User: The target is a VOC family protein from Streptomyces: MAATTLDAPDAHALARFYRDLLGWPVRKEEPGWVEIAPPGGGAGLSFQTEPLYARPRWPSEHSAQQMMMHLDIEVTDLPSAVERALALGARPADSQPQDDVRVLYDPAGHPFCLFTRATAGT

The starting minibinder is: SRRLFRFFVPVGDEWVEKTVEADEDKPESEFPVRFRHGDKDVYVDTTVLIAPNGLVIKLSLIRIVN

The predicted pose of the binder on its target:
Amino acid sequence: MAATTLDAPDAHALARFYRDLLGWPVRKEEPGWVEIAPPGGGAGLSFQTEPLYARPRWPSEHSAQQMMMHLDIEVTDLPSAVERALALGARPADSQPQDDVRVLYDPAGHPFCLFTRATAGT
Amino acid sequence: SRRLFRFFVPVGDEWVEKTVEADEDKPESEFPVRFRHGDKDVYVDTTVLIAPNGLVIKLSLIRIVN
């Protein structure tokens, strides 16, 4: 599986955010391009500097079709994970859907969710 | 073994929770998810990644059609 790529005004800065958030080491780093992945390998995230980067606008009501990539990160302690994400440079969305999920924006404006495992599953 | 994995889909000004059942022993699994929310058709290609340290991340490509 190819790694998912995120555009940013500075790929290195955004990669450092996710490196610290996820605990995934840098696998490759060159001017304008960074890859991180879990310590044992597997699929990871790639970051690309985009000089004409614009913060994501979601959703667009004027388009007949909208496409976007989105990250959901499962955590065991949501308040602690949110506090850590904010300390690293994330910011919370103005509106939150429910108590066991938090919608945040990364430093480049990509939305992502932190949430806990389903506790009442069958 | 299998369990439910949660993910959240932004549709309009709402976040819609969805789940998929996947083998938690596989480090990477892909699922197409389709549903209608209001007057919109939503198509999600979700990849569940389970890192060696147990961290679970879901990467979703979301297409919304009015």

Every structure and effect discussed here is predicted, with no binding measurements involved. What does R6Y/E30D do to the binder?

Reply: This mutant is predicted to bind worse, so the starting design stays. In binder strand 1, R6 forms a salt bridge with target D100 and a hydrogen bond to the T116 backbone. Tyrosine still lies against target F115 but makes neither bond, and binder R3 loses its salt bridge to target E74. E30 only grazes the target, so the lost arginine interactions are the likelier cause.

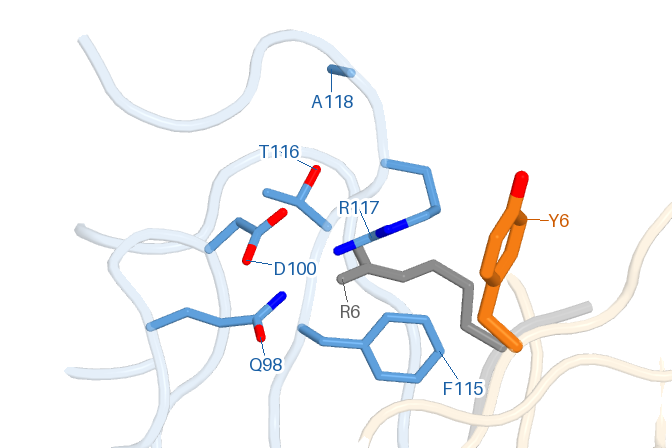
R6Y is shown with the old side chain gray, the new one orange, and target residues including D100, F115 and T116 blue. These views use one predicted model apiece and draw its polar contacts as dashes; a bond that most other predictions lack is treated as absent in the text.

User: What about P52W/L59Q?

Reply: It is computed to be unfavorable and is dropped. The loop tryptophan reaches target E74 and T76, while position 59 in strand 5 trades hydrophobic contact with target L71 for T4. The binder shifts, losing contacts with target M1, A43 and L22. Either substitution could be responsible.

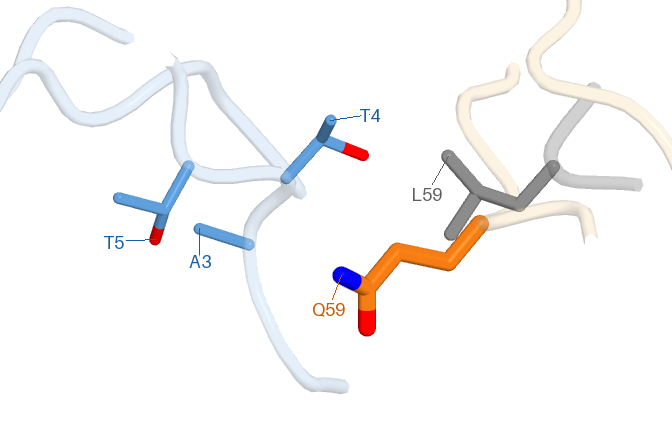
L59Q is shown near target A3, T4 and T5, with the old binder laid onto the new pose.

User: How does L55K/R63Y fare?

Reply: Predicted binding is about the same, so the starting design remains. In strand 5, position 55 moves from target L22 to T76, and position 63 from target M67 to M69. The binder settles differently, and its new contacts may roughly offset those lost.

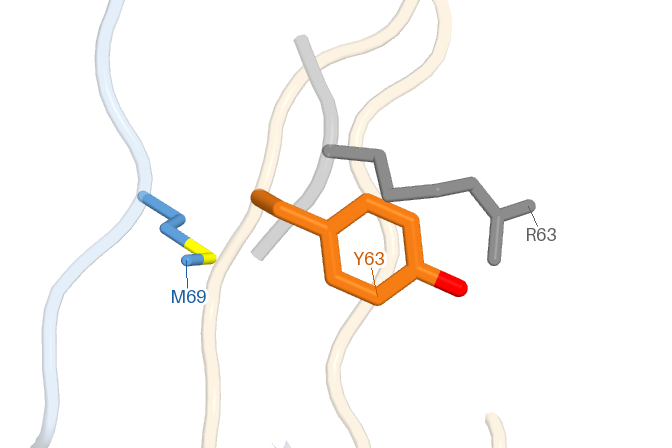
R63Y is shown beside target M69, with the old binder superimposed on the new pose.

User: And T47V/K58I?

Reply: This is expected to be a stronger binder and becomes the best design so far. I58 keeps the backbone hydrogen bond to target D72, though not lysine's packing against D72 and F115. V47, in strand 4, only brushes target T4, while nearby binder L49 gains contact with target G44 and L45. Both new side chains are nonpolar and suit strands, which may help, but their contributions cannot be separated.

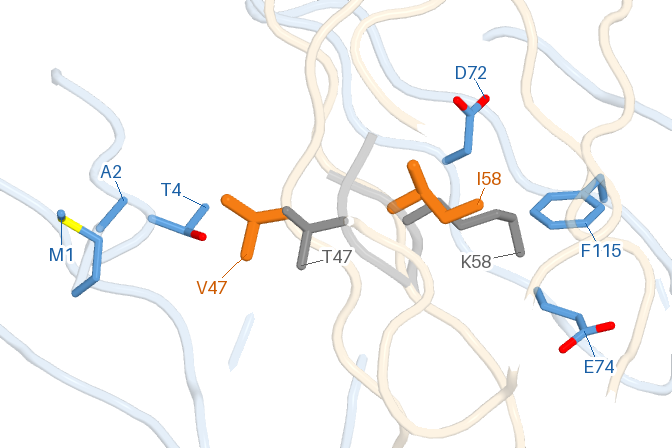
K58I and T47V are shown with target M1, T4, D72 and F115.

User: What happens when W15F/V56Y is added?

Reply: The pair is computed to be neutral and is not kept. In strand 2, F15 retains tryptophan's contacts with target H70, V103 and C113 but misses P97. Y56 preserves the backbone bonds to target E74 and adds contact with F115. A small loss and a small gain may cancel.

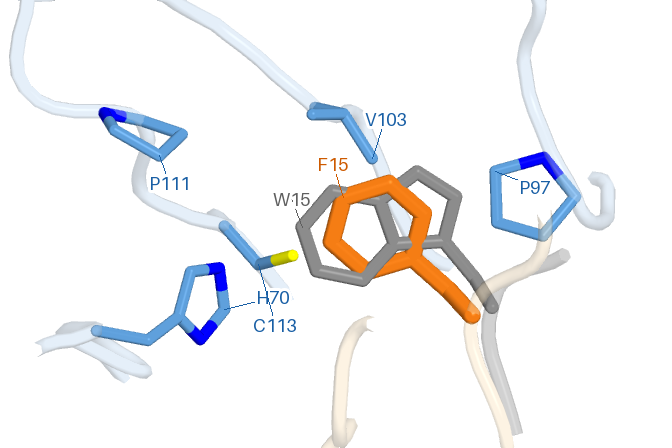
W15F is shown among target H70, P97, V103 and C113.

User: What does D13N/L59A do?

Reply: It is predicted to stabilize the complex, and both substitutions carry forward. Loop residue 13 loses its charge and goes from no lasting contact to grazing target P59. Alanine at 59 keeps target T4 but gives up M69 and L71. The contacts do not explain the gain, though a smaller side chain might let strand 5 sit more comfortably.

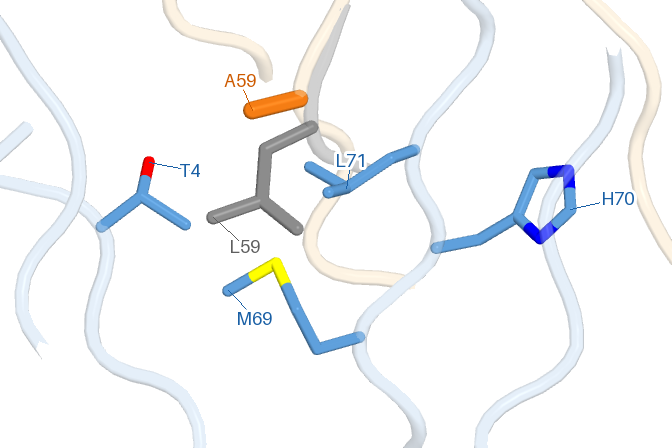
L59A is shown with target T4, M69 and L71.

User: How about L61P?

Reply: That mutant is expected to be a far weaker binder and is discarded. Position 61 slips from target M67 to M69, and binder R63 loses its hydrogen bond to target Q65. Strand 5 pairs with a target strand through backbone hydrogen bonds. Proline lacks an amide hydrogen and restricts the backbone, so it probably strains this strand.

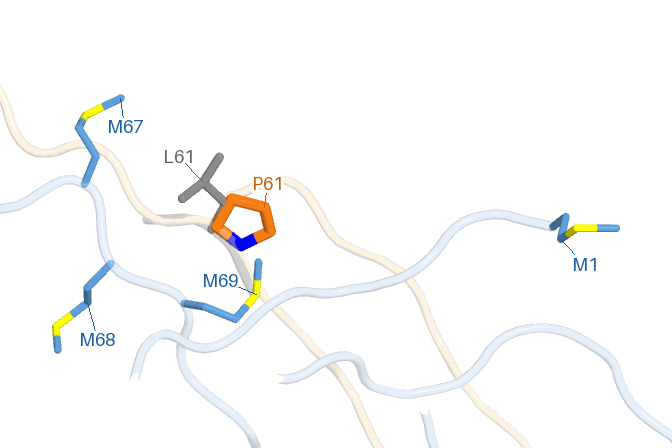
L61P is shown beside target M67, M68 and M69.

User: What is the effect of R3H/E17Y?

Reply: It is computed to be strongly unfavorable, so neither substitution stays. The shorter, mostly neutral histidine loses R3's salt bridge to target E74. In strand 2, tyrosine merely skims target Q98, to which E17 hydrogen bonds. Both polar losses plausibly contribute.

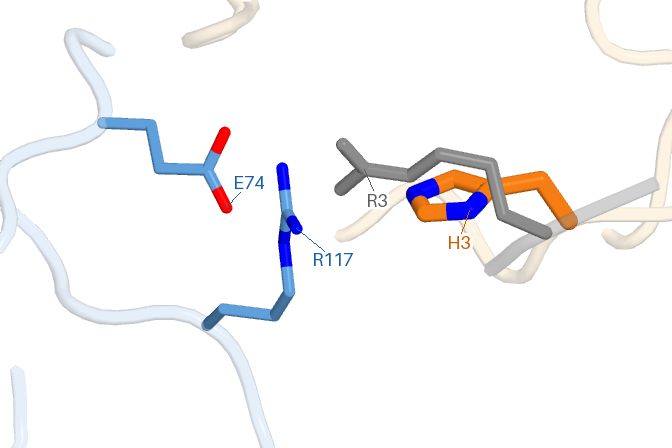
R3H is shown with target E74 and R117.

User: And I58H?

Reply: Histidine here is predicted to bind worse, so I58 stays. The backbone bond to target D72 survives, and no lost contact accounts for the result. Since isoleucine also replaces lysine in a favorable pair, this position may prefer a nonpolar, strand-forming side chain.

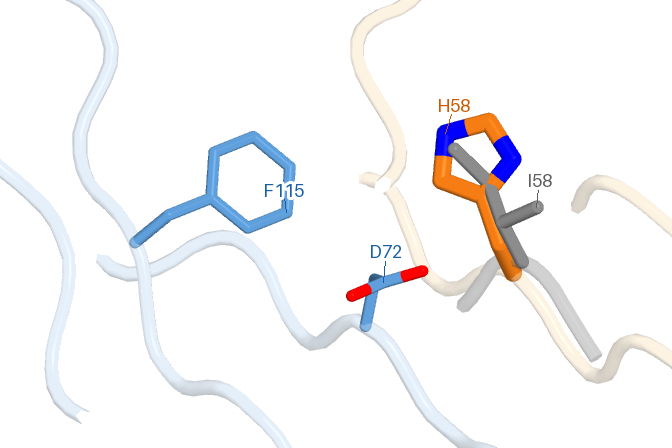
I58H is shown next to target D72 and F115.

User: What does E17L do?

Reply: It is predicted to destabilize the complex and is set aside. Leucine's side chain cannot hydrogen bond to target Q98 and hardly reaches it. As a lone substitution, it suggests that glutamate's bond matters, in line with the mutant containing E17Y.

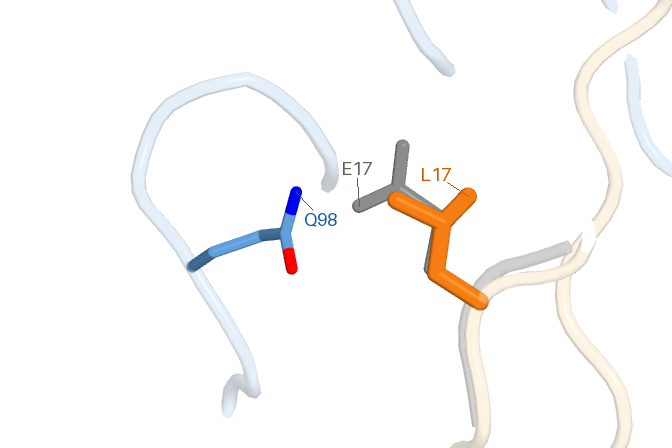
E17L is shown beside target Q98.

User: How does L61P/R63G turn out?

Reply: It is predicted to bind much worse than the best design so far. Proline gives up leucine's packing against target M67, and glycine removes R63's contacts with target Q65 and M67. Farther along, binder I64 loses its backbone bond to target Q66, suggesting that the end of the strand loosens. L61P is already very costly alone, so glycine's share is unclear.

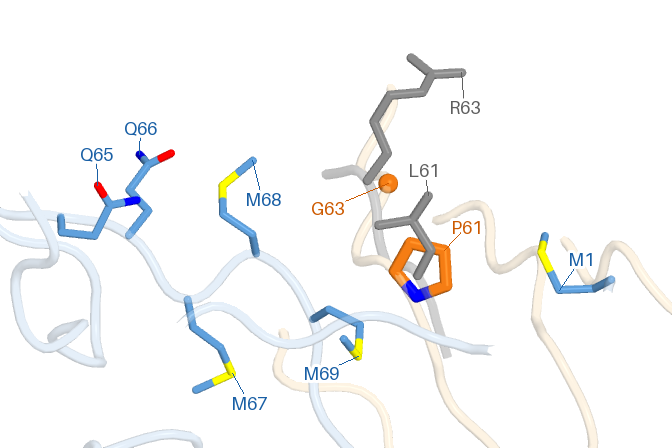
L61P and R63G are shown along target Q65 through M69.

User: What about I62V/R63K?

Reply: A weaker binder is expected, and the pair is dropped. Lysine reproduces arginine's contacts with target Q65 and M67. Valine keeps the backbone bond to target M68 but, being a carbon smaller, no longer packs against it. That loss is a plausible cause, although R63K cannot be excluded.

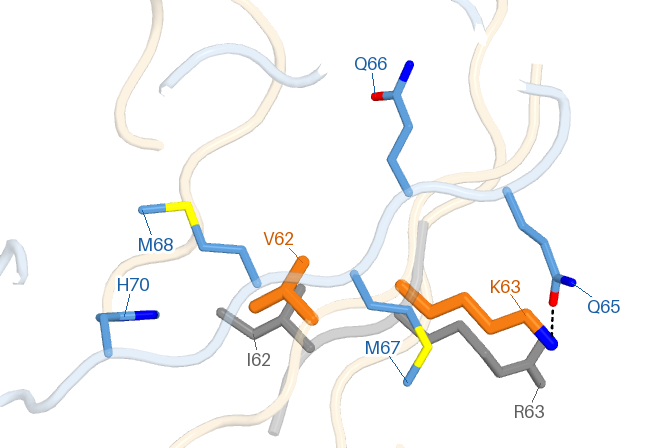
I62V and R63K are shown with target Q65, M67 and M68.

User: And A51V/I57D?

Reply: This is predicted to destabilize the complex greatly and is rejected. Binder I57 sits in a hydrophobic patch formed by target L22, W24, L71 and I73, whereas aspartate finds no stable contact. The binder shifts, and position 51 moves from target P38 to E74. The cost of burying a charge probably dominates, though A51V may contribute.

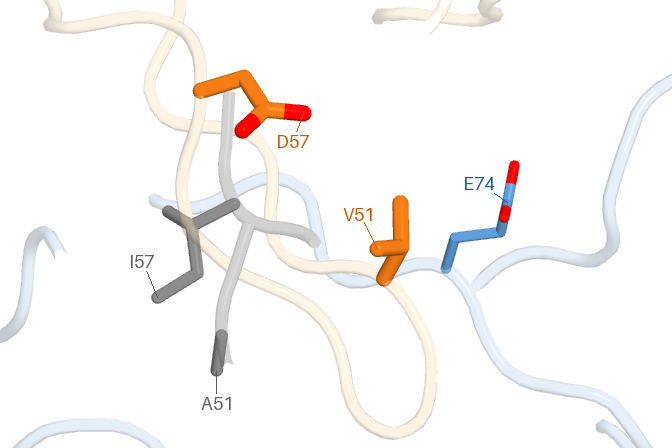
I57D and A51V are shown with target E74, the old binder overlaid on the new pose.

User: What happens with R3I/R6Y?

Reply: The combination is computed to be highly unfavorable, so both arginines stay. I3 makes no lasting target contact. Y6 hydrogen bonds to target Q98 and rests against V101 and F115, but the salt bridges to target E74 and D100 are gone. Every mutant replacing either arginine fares worse, suggesting that these acidic residues favor positive partners.

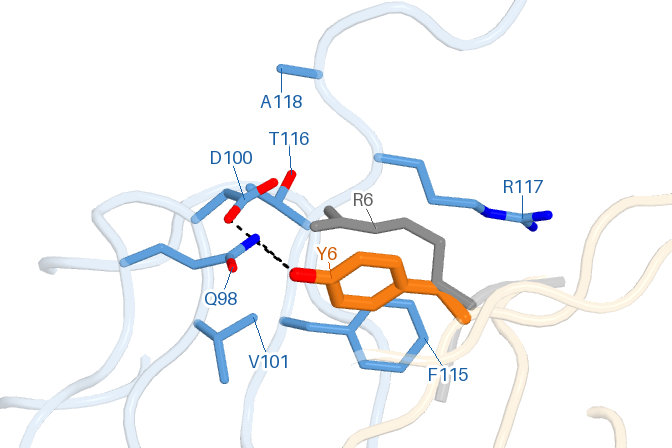
R6Y is shown with target Q98, D100, V101 and F115.

User: How about L61R?

Reply: It is predicted to bind better and becomes the best design so far. Arginine keeps leucine's contact with target M67 and extends to M69. Binder E28, E30 and I58 gain contacts with target A43, M1 and F115 respectively, while binder L49 loses packing. No new salt bridge appears, so the benefit may come from a long, flexible side chain that spans the methionines and, unlike proline, suits a strand.

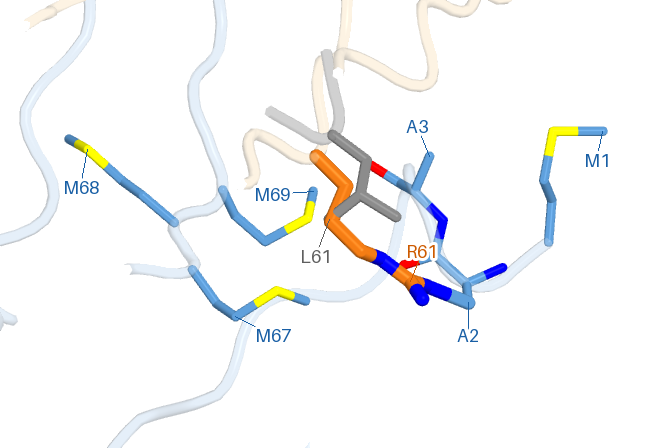
L61R is shown near target M1, M67 and M69.

User: What does P52A/V56F do?

Reply: A much weaker binder is expected, so neither substitution is kept. Alanine loses proline's contact with target P38, and phenylalanine keeps the backbone pairing with target E74 but stops packing against it. Binder A51 also leaves target P38, and binder L55 leaves target L22. Proline may hold this loop in shape, and V56Y is tolerated in an earlier pair, which points tentatively to P52A.

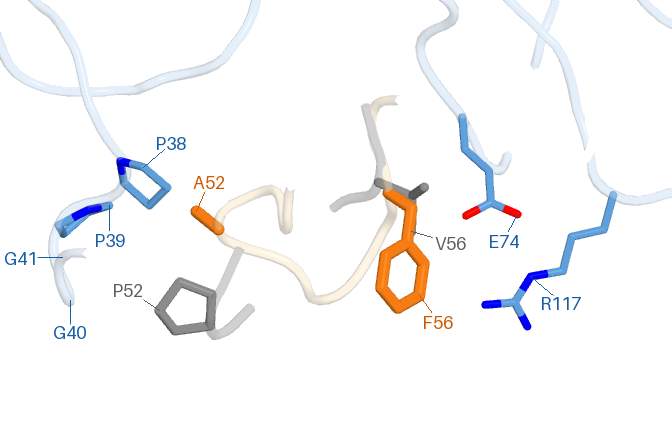
V56F and P52A are shown with target P38, P39 and E74.

User: And F8P/S60T?

Reply: This mutant is predicted to bind far worse and is not adopted. Binder F8 makes backbone hydrogen bonds to target H70 and D72 and packs against D72, V101 and F115. Proline touches target P97, V101 and C113 but loses those bonds, and binder R6 loses its hold on target F115 and T116. T60 preserves the pairing with target H70, so proline is the likelier cause.

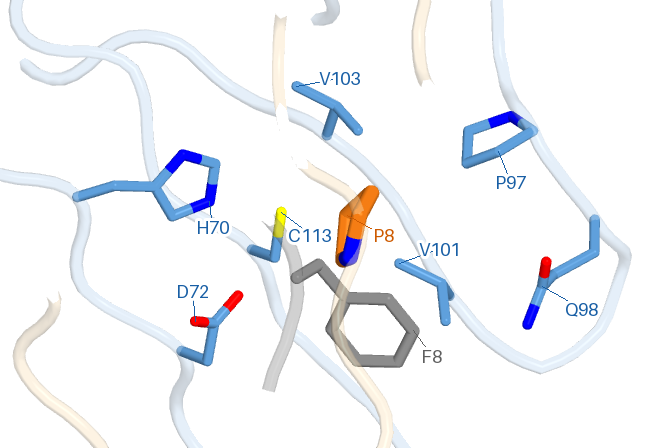
F8P is shown with target H70, D72, P97, V101 and C113.

User: Which design comes out best, and what does this target want?

Reply: The best is D13N/T47V/K58I/L59A/L61R, predicted with a confidently modelled interface to bind far better than the start: SRRLFRFFVPVGNEWVEKTVEADEDKPESEFPVRFRHGDKDVYVDTVVLIAPNGLVIIASRIRIVN

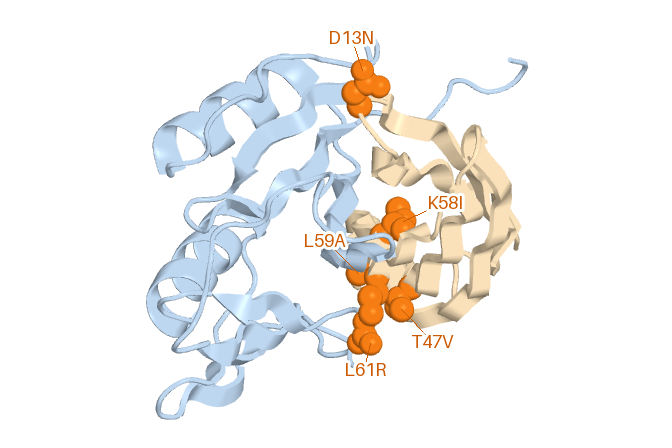
The whole final complex is shown with the target pale blue, the binder pale orange, and side chains that differ from the start as orange spheres.

The predictions favor an intact strand 5, with binder positions 56, 58, 60, 62 and 64 pairing through their backbones with target E74, D72, H70, M68 and Q66. Along it, they favor hydrophobic I57 against target L22, W24 and I73, isoleucine at 58, and a long arginine at 61 across target M67 and M69. Support for binder N13, V47, P52, small A59 and I62 is less direct, because those positions change only in pairs.

Elsewhere, they favor positive R3 and R6 opposite target E74 and D100, a hydrogen-bonding E17 for target Q98, and aromatic residues at 8 and 15 against target V101, F115, V103 and C113. They argue against proline in the contacting strands, a charge at 57, and exchanging the salt bridges or the Q98 hydrogen bond for hydrophobic bulk.